Student: The target is a Type II toxin-antitoxin system VapC family toxin from bacteria, a family best known as RNA-cutting enzymes. Its sequence, possibly one domain of the protein, is: MRLLFDTHLLLWFTAGDARFTAQAREMLGDVRNEPLFSSISIWEIGIKQAAGRPDFRWDAKEVETTLRRAGWGELPFNALHAQHAAALPLYHRDPFDRALIGQAISETVTLLTVDTTLTRYPGPILLVYP
The starting design is a 77-residue minibinder: SMPEILFSLIARMRRIIEEIEEGNSADARAELKRLLKDYREVRREAKRERKDGDESDDELDELDEIEAEVERVLRRR

Predicted starting complex, target first:
Amino acid sequence: MRLLFDTHLLLWFTAGDARFTAQAREMLGDVRNEPLFSSISIWEIGIKQAAGRPDFRWDAKEVETTLRRAGWGELPFNALHAQHAAALPLYHRDPFDRALIGQAISETVTLLTVDTTLTRYPGPILLVYP
Amino acid sequence: SMPEILFSLIARMRRIIEEIEEGNSADARAELKRLLKDYREVRREAKRERKDGDESDDELDELDEIEAEVERVLRRR
């Protein structure tokens, strides 16, 4: 399966954080799966980095480089993805999460997330639980 | 972190090996060469950062086994 990992999972993977759940790690280690990161997640990380929050210590370029070194693929964001994201019901307002869901629907890839609020959306969303 | 990078690279290389064994392609072999190069660089960096004896014999054997397997696959025609 092609797996799109949400932004939190990307950050936890690159940091070696235990919040990268055992289920997410098991799916990453399964040779049948292809891990992907979205350009939208890189943009979100860059925005948070630029905001200068003292508790946000990630660098968007370093995250991207680490993911590519780890053999992950990129899922670029395009206009079709944007149209699907815009058509989503307003259960969740975060535009980055909505963009990821729009990509998952458009490309028929499974979005992995720890955020239970995203499971209200129709689409290939998998909740990875600790 | 370098352990997580190595874990992911091993899984990706094993997938490409399966693709080559099911039907050889120049693209798959080129990608495997690239992943092996990245793997060697990350492994070398991880080795420099470790204290002696921190790693189990099973971990060392797995790292040696995947590299040898990839080399065998790349040498086959």
How does it sit on the toxin?

Tutor: Mostly through its first helix. Binder Phe7 packs on target Arg25, Leu28 and Gly29, while binder Ser8 packs on target Phe13, Leu28 and Ala70 and hydrogen-bonds to Trp72 and to the backbone of Ala70. Binder Arg12 reaches the backbone of target Leu28 and Asn33 and packs on Pro35 and Gly71. Two salt bridges add charge pairing: binder Glu4 with target Arg25, and binder Glu45, on the second helix, with target Arg69. Keep in mind that both the structures and the binding changes we discuss are a computer model's output; nothing here has been measured.

Student: Take a mutant with tryptophan in place of Ser1, isoleucine in place of Glu4 and leucine in place of Ile5. Is it likely to gain or lose affinity for the target?

Tutor: It is likely to lose affinity, and by a large margin, so the parent sequence stays as it was. Ser1 had a backbone-to-backbone hydrogen bond with target Thr14, and Trp1 has no steady contact. Ile4 packs on target Phe13, Phe20 and Leu28 but gives up the salt bridge with Arg25. Leu5 trades Ala70 for Phe13 and keeps Thr66. A likely contributor is the lost charge pairing, since isoleucine has no charge to offer Arg25, though the three substitutions can't be separated.

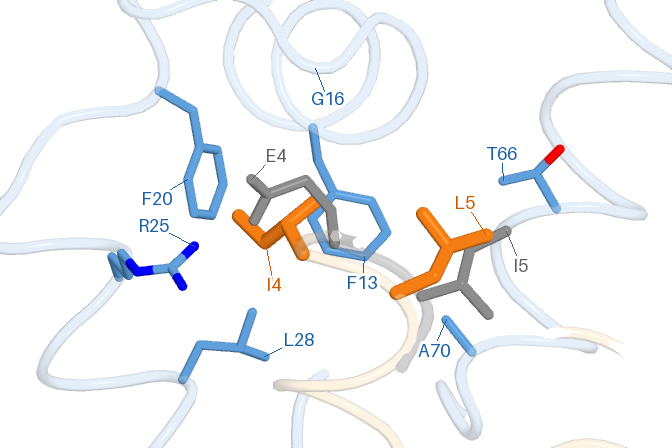
Isoleucine in place of Glu4 and leucine in place of Ile5, near target Phe13, Arg25, Leu28 and Ala70; old side chains are gray, new ones orange and target residues blue. Only one of the repeated predictions is pictured each time, with dashes for its possible hydrogen bonds; the text counts only contacts that most of the models share.

Student: Next, tyrosine in place of Met2, valine in place of Ile5 and arginine in place of Glu65, which is on the third helix. How does this mutant fare against the parent sequence?

Tutor: It fares better in the predictions, so all three substitutions are carried forward. The contacts don't explain why. Val5 still packs on target Ala70 but no longer on Thr66, and positions 2 and 65 have no steady contact with the target before or after.

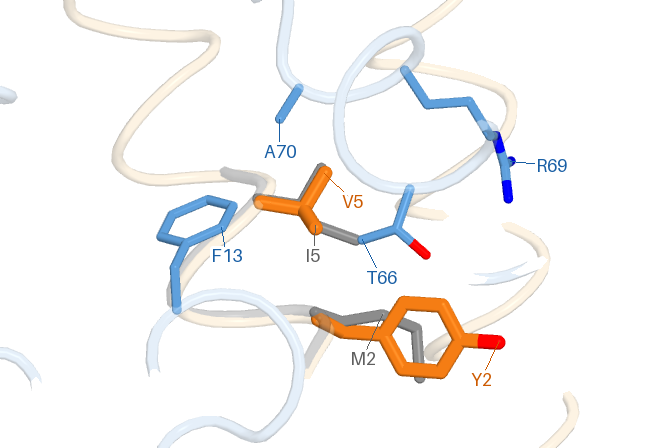
Valine in place of Ile5 and tyrosine in place of Met2, near target Phe13, Thr66, Arg69 and Ala70.

Student: Now arginine in place of Phe7, with asparagine in place of Asp38 on the second helix. Does that make the binder stick better to the target?

Tutor: No, predicted binding stays roughly where it was, and the parent sequence is kept. Arg7 still packs on target Arg25 but loses Leu28 and Gly29, and it brings one positive charge up to another. Asp38 only grazed target Arg68 and Arg69, whereas Asn38 packs on Arg69 and hydrogen-bonds to its backbone. Perhaps the gain at 38 offsets a loss at 7, but the pair alone can't prove it.

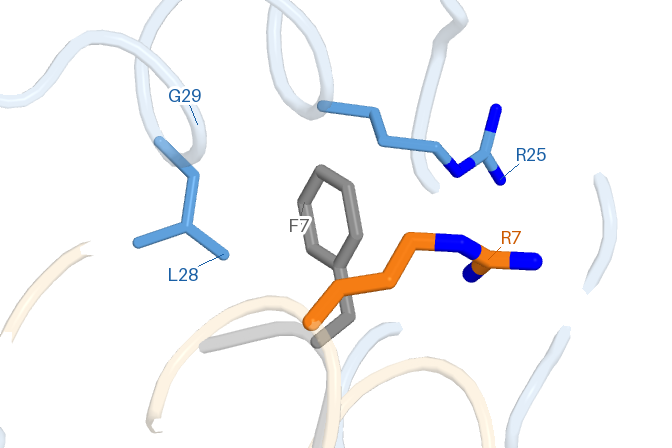
Arginine in place of Phe7, near target Arg25, Leu28 and Gly29.

Student: What about lysine in place of Arg15, toward the end of the first helix's contact stretch, and threonine in place of Val42? Would affinity likely rise or fall?

Tutor: It would likely fall, and steeply; the parent sequence stands. On paper the contacts look richer: Lys15 still packs on target Val31 and adds a salt bridge with Glu34, and Thr42 hydrogen-bonds to Arg69, which Val42 only brushed. So the contacts don't account for this result.

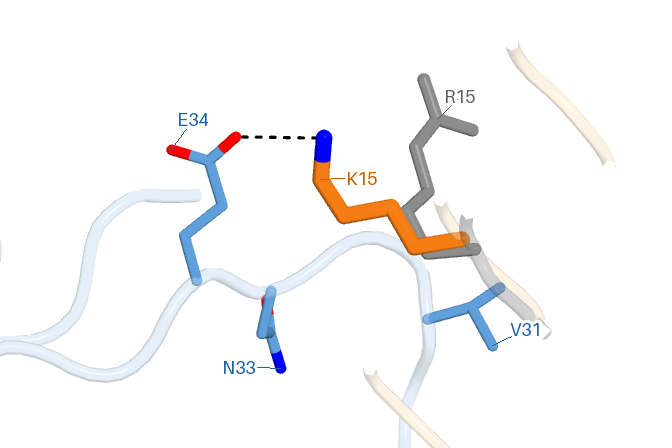
Lysine in place of Arg15, near target Val31, Asn33 and Glu34.

Student: Consider arginine in place of Ser1, tyrosine in place of Arg12 and methionine in place of Arg14. How does that mutant compare with the parent sequence?

Tutor: It is predicted to fare far worse, and it is dropped. The model finds no placement for it that can be trusted, so its new contacts can't be read. What is at stake is clearer: Arg12's hydrogen bonds to the backbone of target Leu28 and Asn33, and its packing on Pro35 and Gly71. Tyrosine lacks arginine's charge and may not replace that reach, but the other two substitutions could matter too.

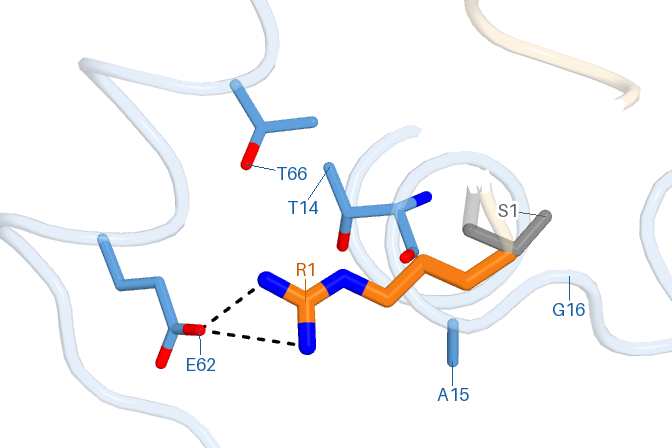
Arginine in place of Ser1, near target Thr14, Ala15, Gly16, Glu62 and Thr66.

Student: Then arginine in place of Phe7 again, now with phenylalanine in place of Val42 and alanine in place of Asp58. Does this improve binding?

Tutor: No, the model expects much worse binding, and the parent sequence is unchanged. Again the mutant has no dependable pose. Phe7's packing on target Arg25, Leu28 and Gly29 is at risk, and a positive side chain beside Arg25 is a plausible part of the problem. Asp58 had no steady target contact, and Val42 made only a slight one with Arg69.

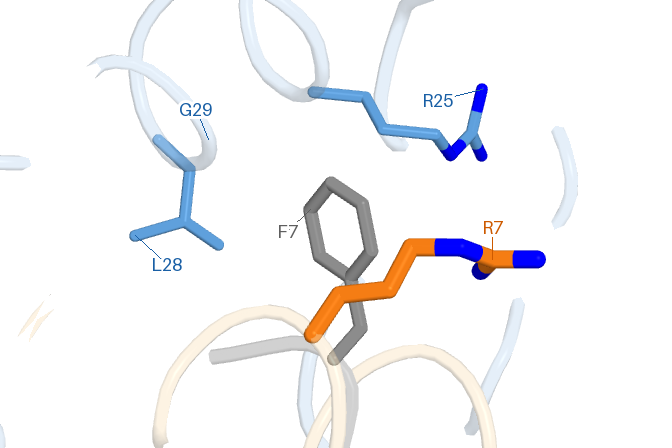
Arginine in place of Phe7, alongside target Arg25, Leu28 and Gly29.

Student: Suppose position 7 stays aromatic: tryptophan in place of Phe7, plus asparagine in place of Ser1 and isoleucine in place of Leu35. Gain or loss of affinity?

Tutor: A loss is likely, and a large one, so none of these is kept. Yet Trp7 holds all of Phe7's packing and adds a hydrogen bond to the backbone of target Arg25. Asn1 uses its side chain to hydrogen-bond to the backbone of Thr14, where Ser1 used its own backbone. Ile35 loses a faint touch on target Gly71. Those changes don't explain so big a drop; tryptophan's extra bulk is one possible cost.

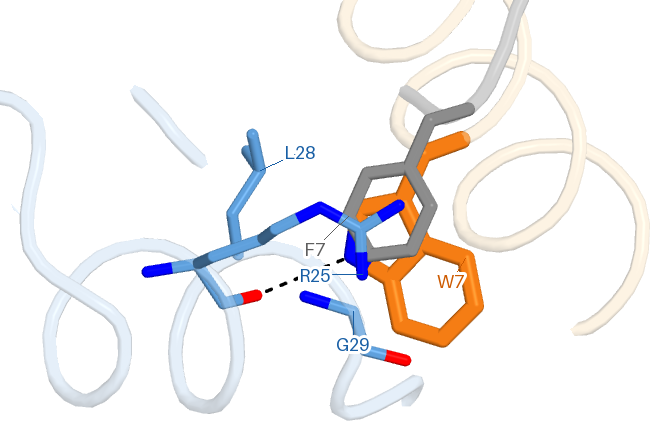
Tryptophan in place of Phe7, near target Arg25, Leu28 and Gly29.

Student: Here is a set on the first helix: isoleucine in place of Val5, glutamate in place of Arg12 and lysine in place of Glu18. Briefly, how does it fare?

Tutor: Much worse than the parent sequence, according to the predictions, and it is not adopted. No reliable pose comes out. Arg12 is the residue with most to lose here, and glutamate reverses its charge, so the old hydrogen bonds to the backbone of target Leu28 and Asn33 probably can't be kept. Glu18 made only marginal contact with target Val31.

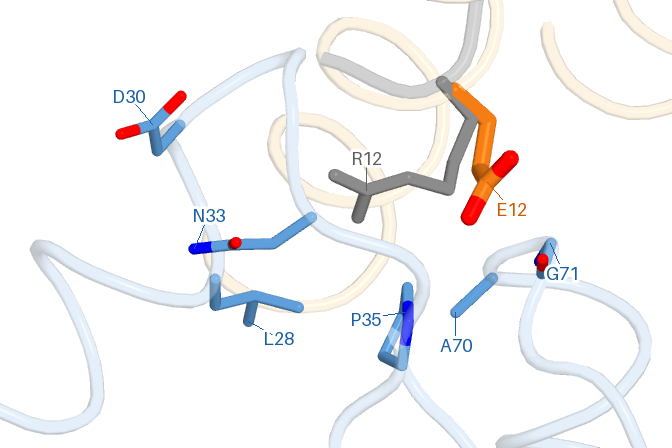
Glutamate in place of Arg12, laid onto the earlier design's pose, near target Leu28, Asn33, Pro35 and Gly71.

Student: Now two alanines, in place of Glu4 and Val5, with phenylalanine in place of Leu35. Does the binder hold the target better?

Tutor: No, binding is predicted to get much worse, and the parent sequence remains. Ala4 keeps some packing on target Phe13 but loses the salt bridge with Arg25, and Ala5 has only a weak touch on Phe13 and Ala70. Elsewhere, Ser1 loses its hydrogen bond with Thr14, Phe7 its packing on Leu28, and Ser8 its packing on Phe13. Phe35 does pack on Gly71, and binder Asp38 and Glu41 gain contacts with Arg69. Cutting two side chains down to alanine probably leaves too little to hold this end of the helix.

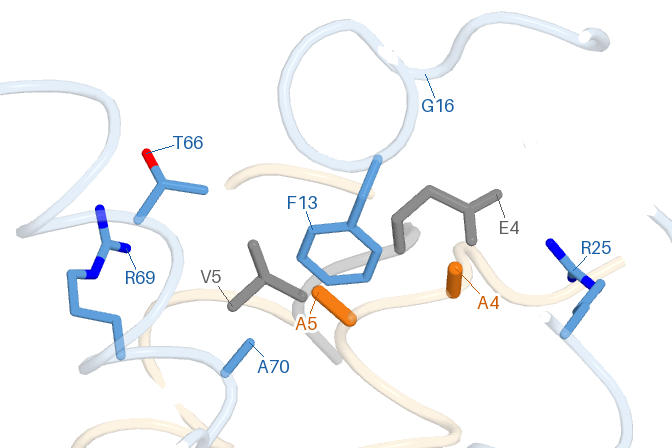
Alanine in place of Glu4 and of Val5, near target Phe13, Arg25, Thr66 and Ala70.

Student: How about methionine in place of Ser8, valine in place of Arg12 and valine in place of Glu18? Is affinity likely to go up or down?

Tutor: Down, most likely, and a long way; the parent sequence is retained. The pose is not reliable, so the reason must come from what is replaced. Ser8 and Arg12 both hydrogen-bond to the target, and neither methionine nor valine has a polar side chain to do that. Which substitution matters more is not resolved.

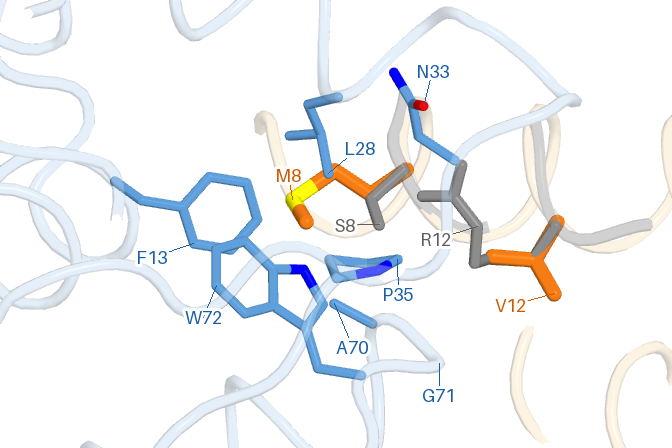
Methionine in place of Ser8 and valine in place of Arg12, laid onto the earlier design's pose, near target Phe13, Leu28, Asn33, Ala70 and Trp72.

Student: Arginine in place of Phe7 once more, this time with isoleucine in place of Leu9. How does it do?

Tutor: It does far worse than the parent sequence in the model's view, so it goes no further. Ile9 packs on target Arg69 and Ala70 just as Leu9 did. Arg7 loses all of Phe7's packing and is left near Arg25 with a matching positive charge. That repulsion is a reasonable suspect, although Ile9 might also carry a cost the contacts don't show.

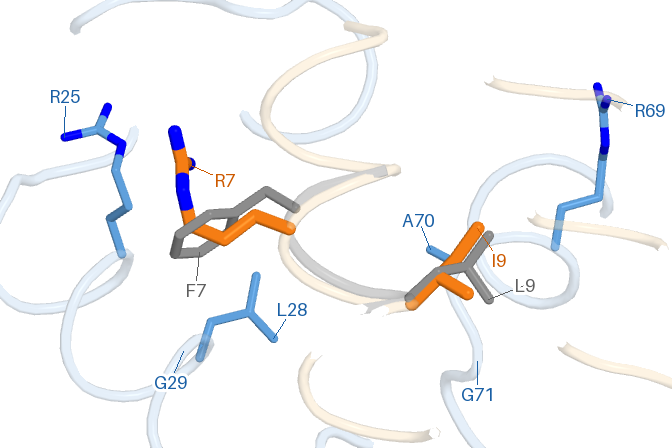
Isoleucine in place of Leu9 and arginine in place of Phe7, near target Arg25, Leu28, Gly29, Arg69 and Ala70.

Student: Try asparagine in place of Arg12, methionine in place of Arg14 and threonine in place of Val42. Would this strengthen binding?

Tutor: No, it is expected to weaken binding, and the parent sequence carries on. Asn12 still packs on target Pro35 and Gly71, but its hydrogen bonds now go to the backbone of Ala70 and Gly71 instead of Leu28 and Asn33. Several contacts are gained: Met14 packs on Val31, Thr42 hydrogen-bonds to Arg69, and Arg15 reaches the backbone of Asn33. They evidently don't compensate. Asparagine is shorter than arginine, which may be why the far partners are lost.

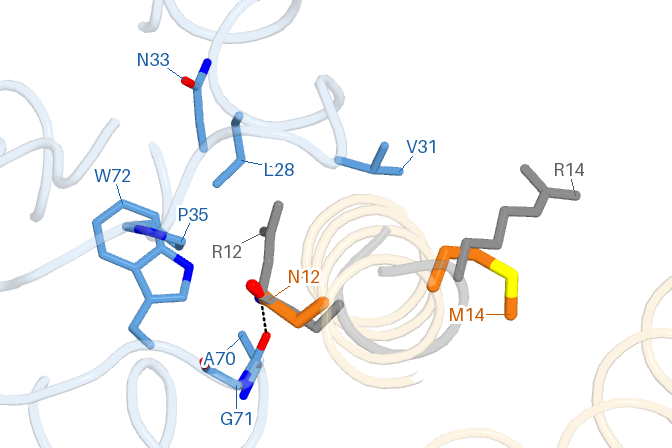
Asparagine in place of Arg12 and methionine in place of Arg14, near target Leu28, Val31, Asn33, Pro35 and Gly71.

Student: And arginine in place of Phe7 with leucine in place of Glu18 and alanine in place of Asp27?

Tutor: That mutant is likely to lose affinity, and it is set aside. Arg7 packs on target Arg25 despite the like charges, but misses Leu28 and Gly29. Leu18 touches Val31 as lightly as Glu18 did, and position 27 has no steady contact either way. Arg15 gains a hydrogen bond to the backbone of Arg32. The clearest loss is at position 7, where a charged side chain replaces a greasy aromatic one.

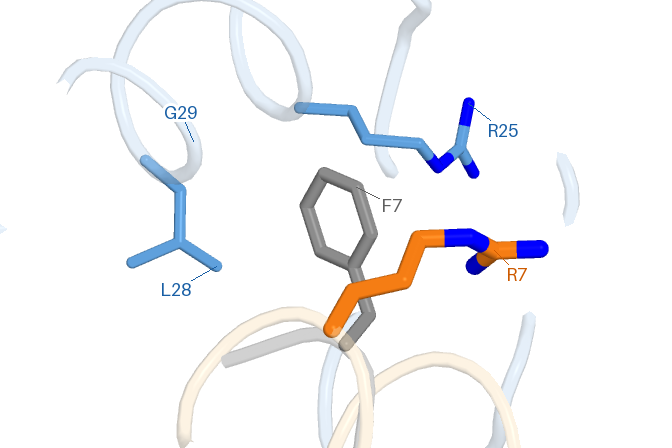
Arginine in place of Phe7, facing target Arg25, Leu28 and Gly29.

Student: Next is valine in place of Ser8 with histidine in place of Ala11. How does this pair fare beside the parent sequence?

Tutor: Far worse, by prediction, and the parent sequence holds. There is no pose to trust. Valine can't make Ser8's hydrogen bonds to target Trp72 and the backbone of Ala70, and histidine is much bulkier than the alanine that packs on Gly29. Either could be responsible.

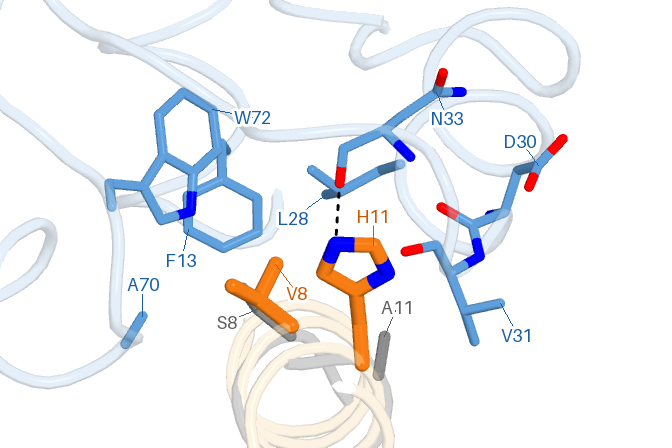
Valine in place of Ser8 and histidine in place of Ala11, near target Phe13, Leu28, Ala70 and Trp72.

Student: Away from the interface, there is lysine in place of Gly23, in a loop, and arginine in place of Ala46, on the second helix. Do they make the binder stick better?

Tutor: Yes, they are predicted to improve binding, and both join the parent sequence. Neither position has a steady target contact before or after, so the contacts offer no explanation. Both add positive charge, but whether that matters is unknown.

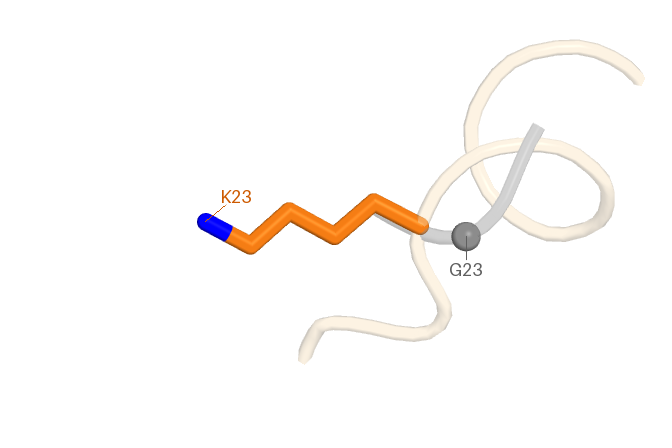
Lysine in place of Gly23, with no target residue close enough to be drawn.

Student: With those in place, consider asparagine in place of Asp38, glutamate in place of Asp52 and alanine in place of Asp61. More affinity, or less?

Tutor: More, most likely, and the parent sequence takes on all three. Asn38 packs on target Arg69 and hydrogen-bonds to its backbone, where Asp38 made only slight contact. Arg15 also gains a hydrogen bond to the backbone of Val31. Positions 52 and 61 have no steady target contact. The new contacts at 38 probably help, but the set doesn't isolate them.

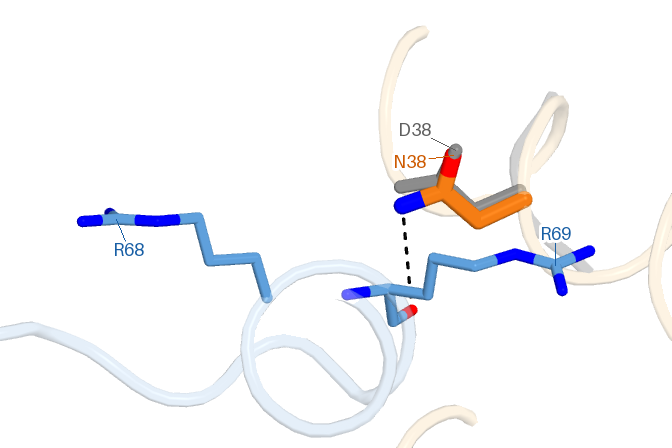
Asparagine in place of Asp38, near target Arg68 and Arg69.

Student: What of serine in place of Leu9 and methionine in place of Arg34?

Tutor: It fares worse in the predictions, so the parent sequence is kept. Ser9 makes a backbone-to-backbone hydrogen bond with target Ala70 but loses Leu9's packing there. Met34 drops a slight contact with Arg68, and Asn38 loses its hydrogen bond to the backbone of Arg69. A small polar side chain probably can't replace leucine's greasy surface against Ala70.

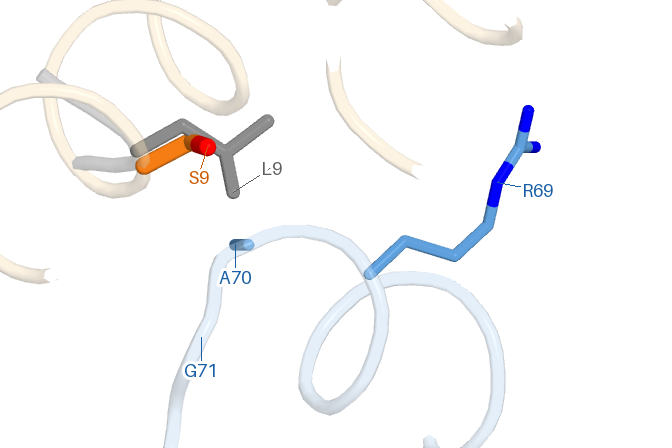
Serine in place of Leu9, near target Arg69, Ala70 and Gly71.

Student: So which design is the best overall?

Tutor: The parent sequence as it now stands, predicted to bind far better than the starting design: SYPEVLFSLIARMRRIIEEIEEKNSADARAELKRLLKNYREVRRERKRERKEGDESDDELAELDRIEAEVERVLRRR
It carries Tyr2, Val5, Lys23, Asn38, Glu52, Ala61, Arg65 and Arg46.

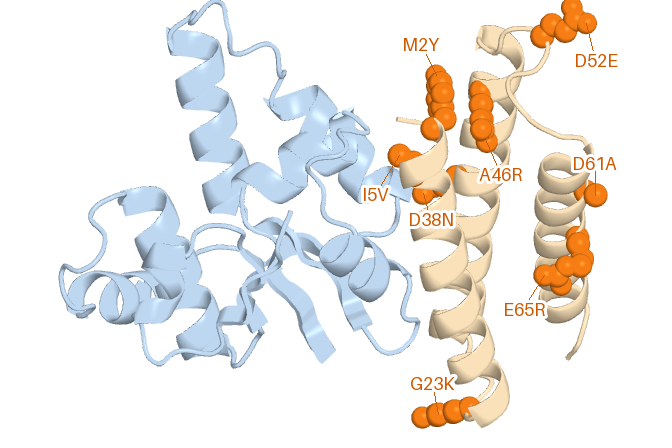
The whole final complex, with the target pale blue, the binder pale orange and the side chains that differ from the start shown as orange spheres.

Student: What does this target want from a binder, then?

Tutor: The predictions favor a first helix that mixes greasy and polar side chains in a set order. Position 7 favors phenylalanine against target Arg25, Leu28 and Gly29; arginine there never came out ahead, and tryptophan came with a large loss. Position 9 favors leucine against Ala70. Position 5 suits a modest greasy residue such as valine, while alanine may be too small.

Among the polar positions, 4 favors glutamate, to pair with target Arg25. Position 8 favors serine, small and able to hydrogen-bond, and position 12 favors arginine, since tyrosine, glutamate, valine and asparagine all came with losses. Arginine also looks the safer choice at 15, and serine at 1, though the reasons are less clear. Alanine fits at 11, beside Gly29.

On the second helix, asparagine at 38 looks useful against Arg69, and Glu45 pairs with that same arginine but was never varied. Avoid placing positive charge beside Arg25, or giving up hydrogen bonds at 8 and 12 for greasy side chains. Treat all this as guidance, because every substitution was tried in company. Some predicted gains also came with changes far from the target, which the contacts leave unexplained.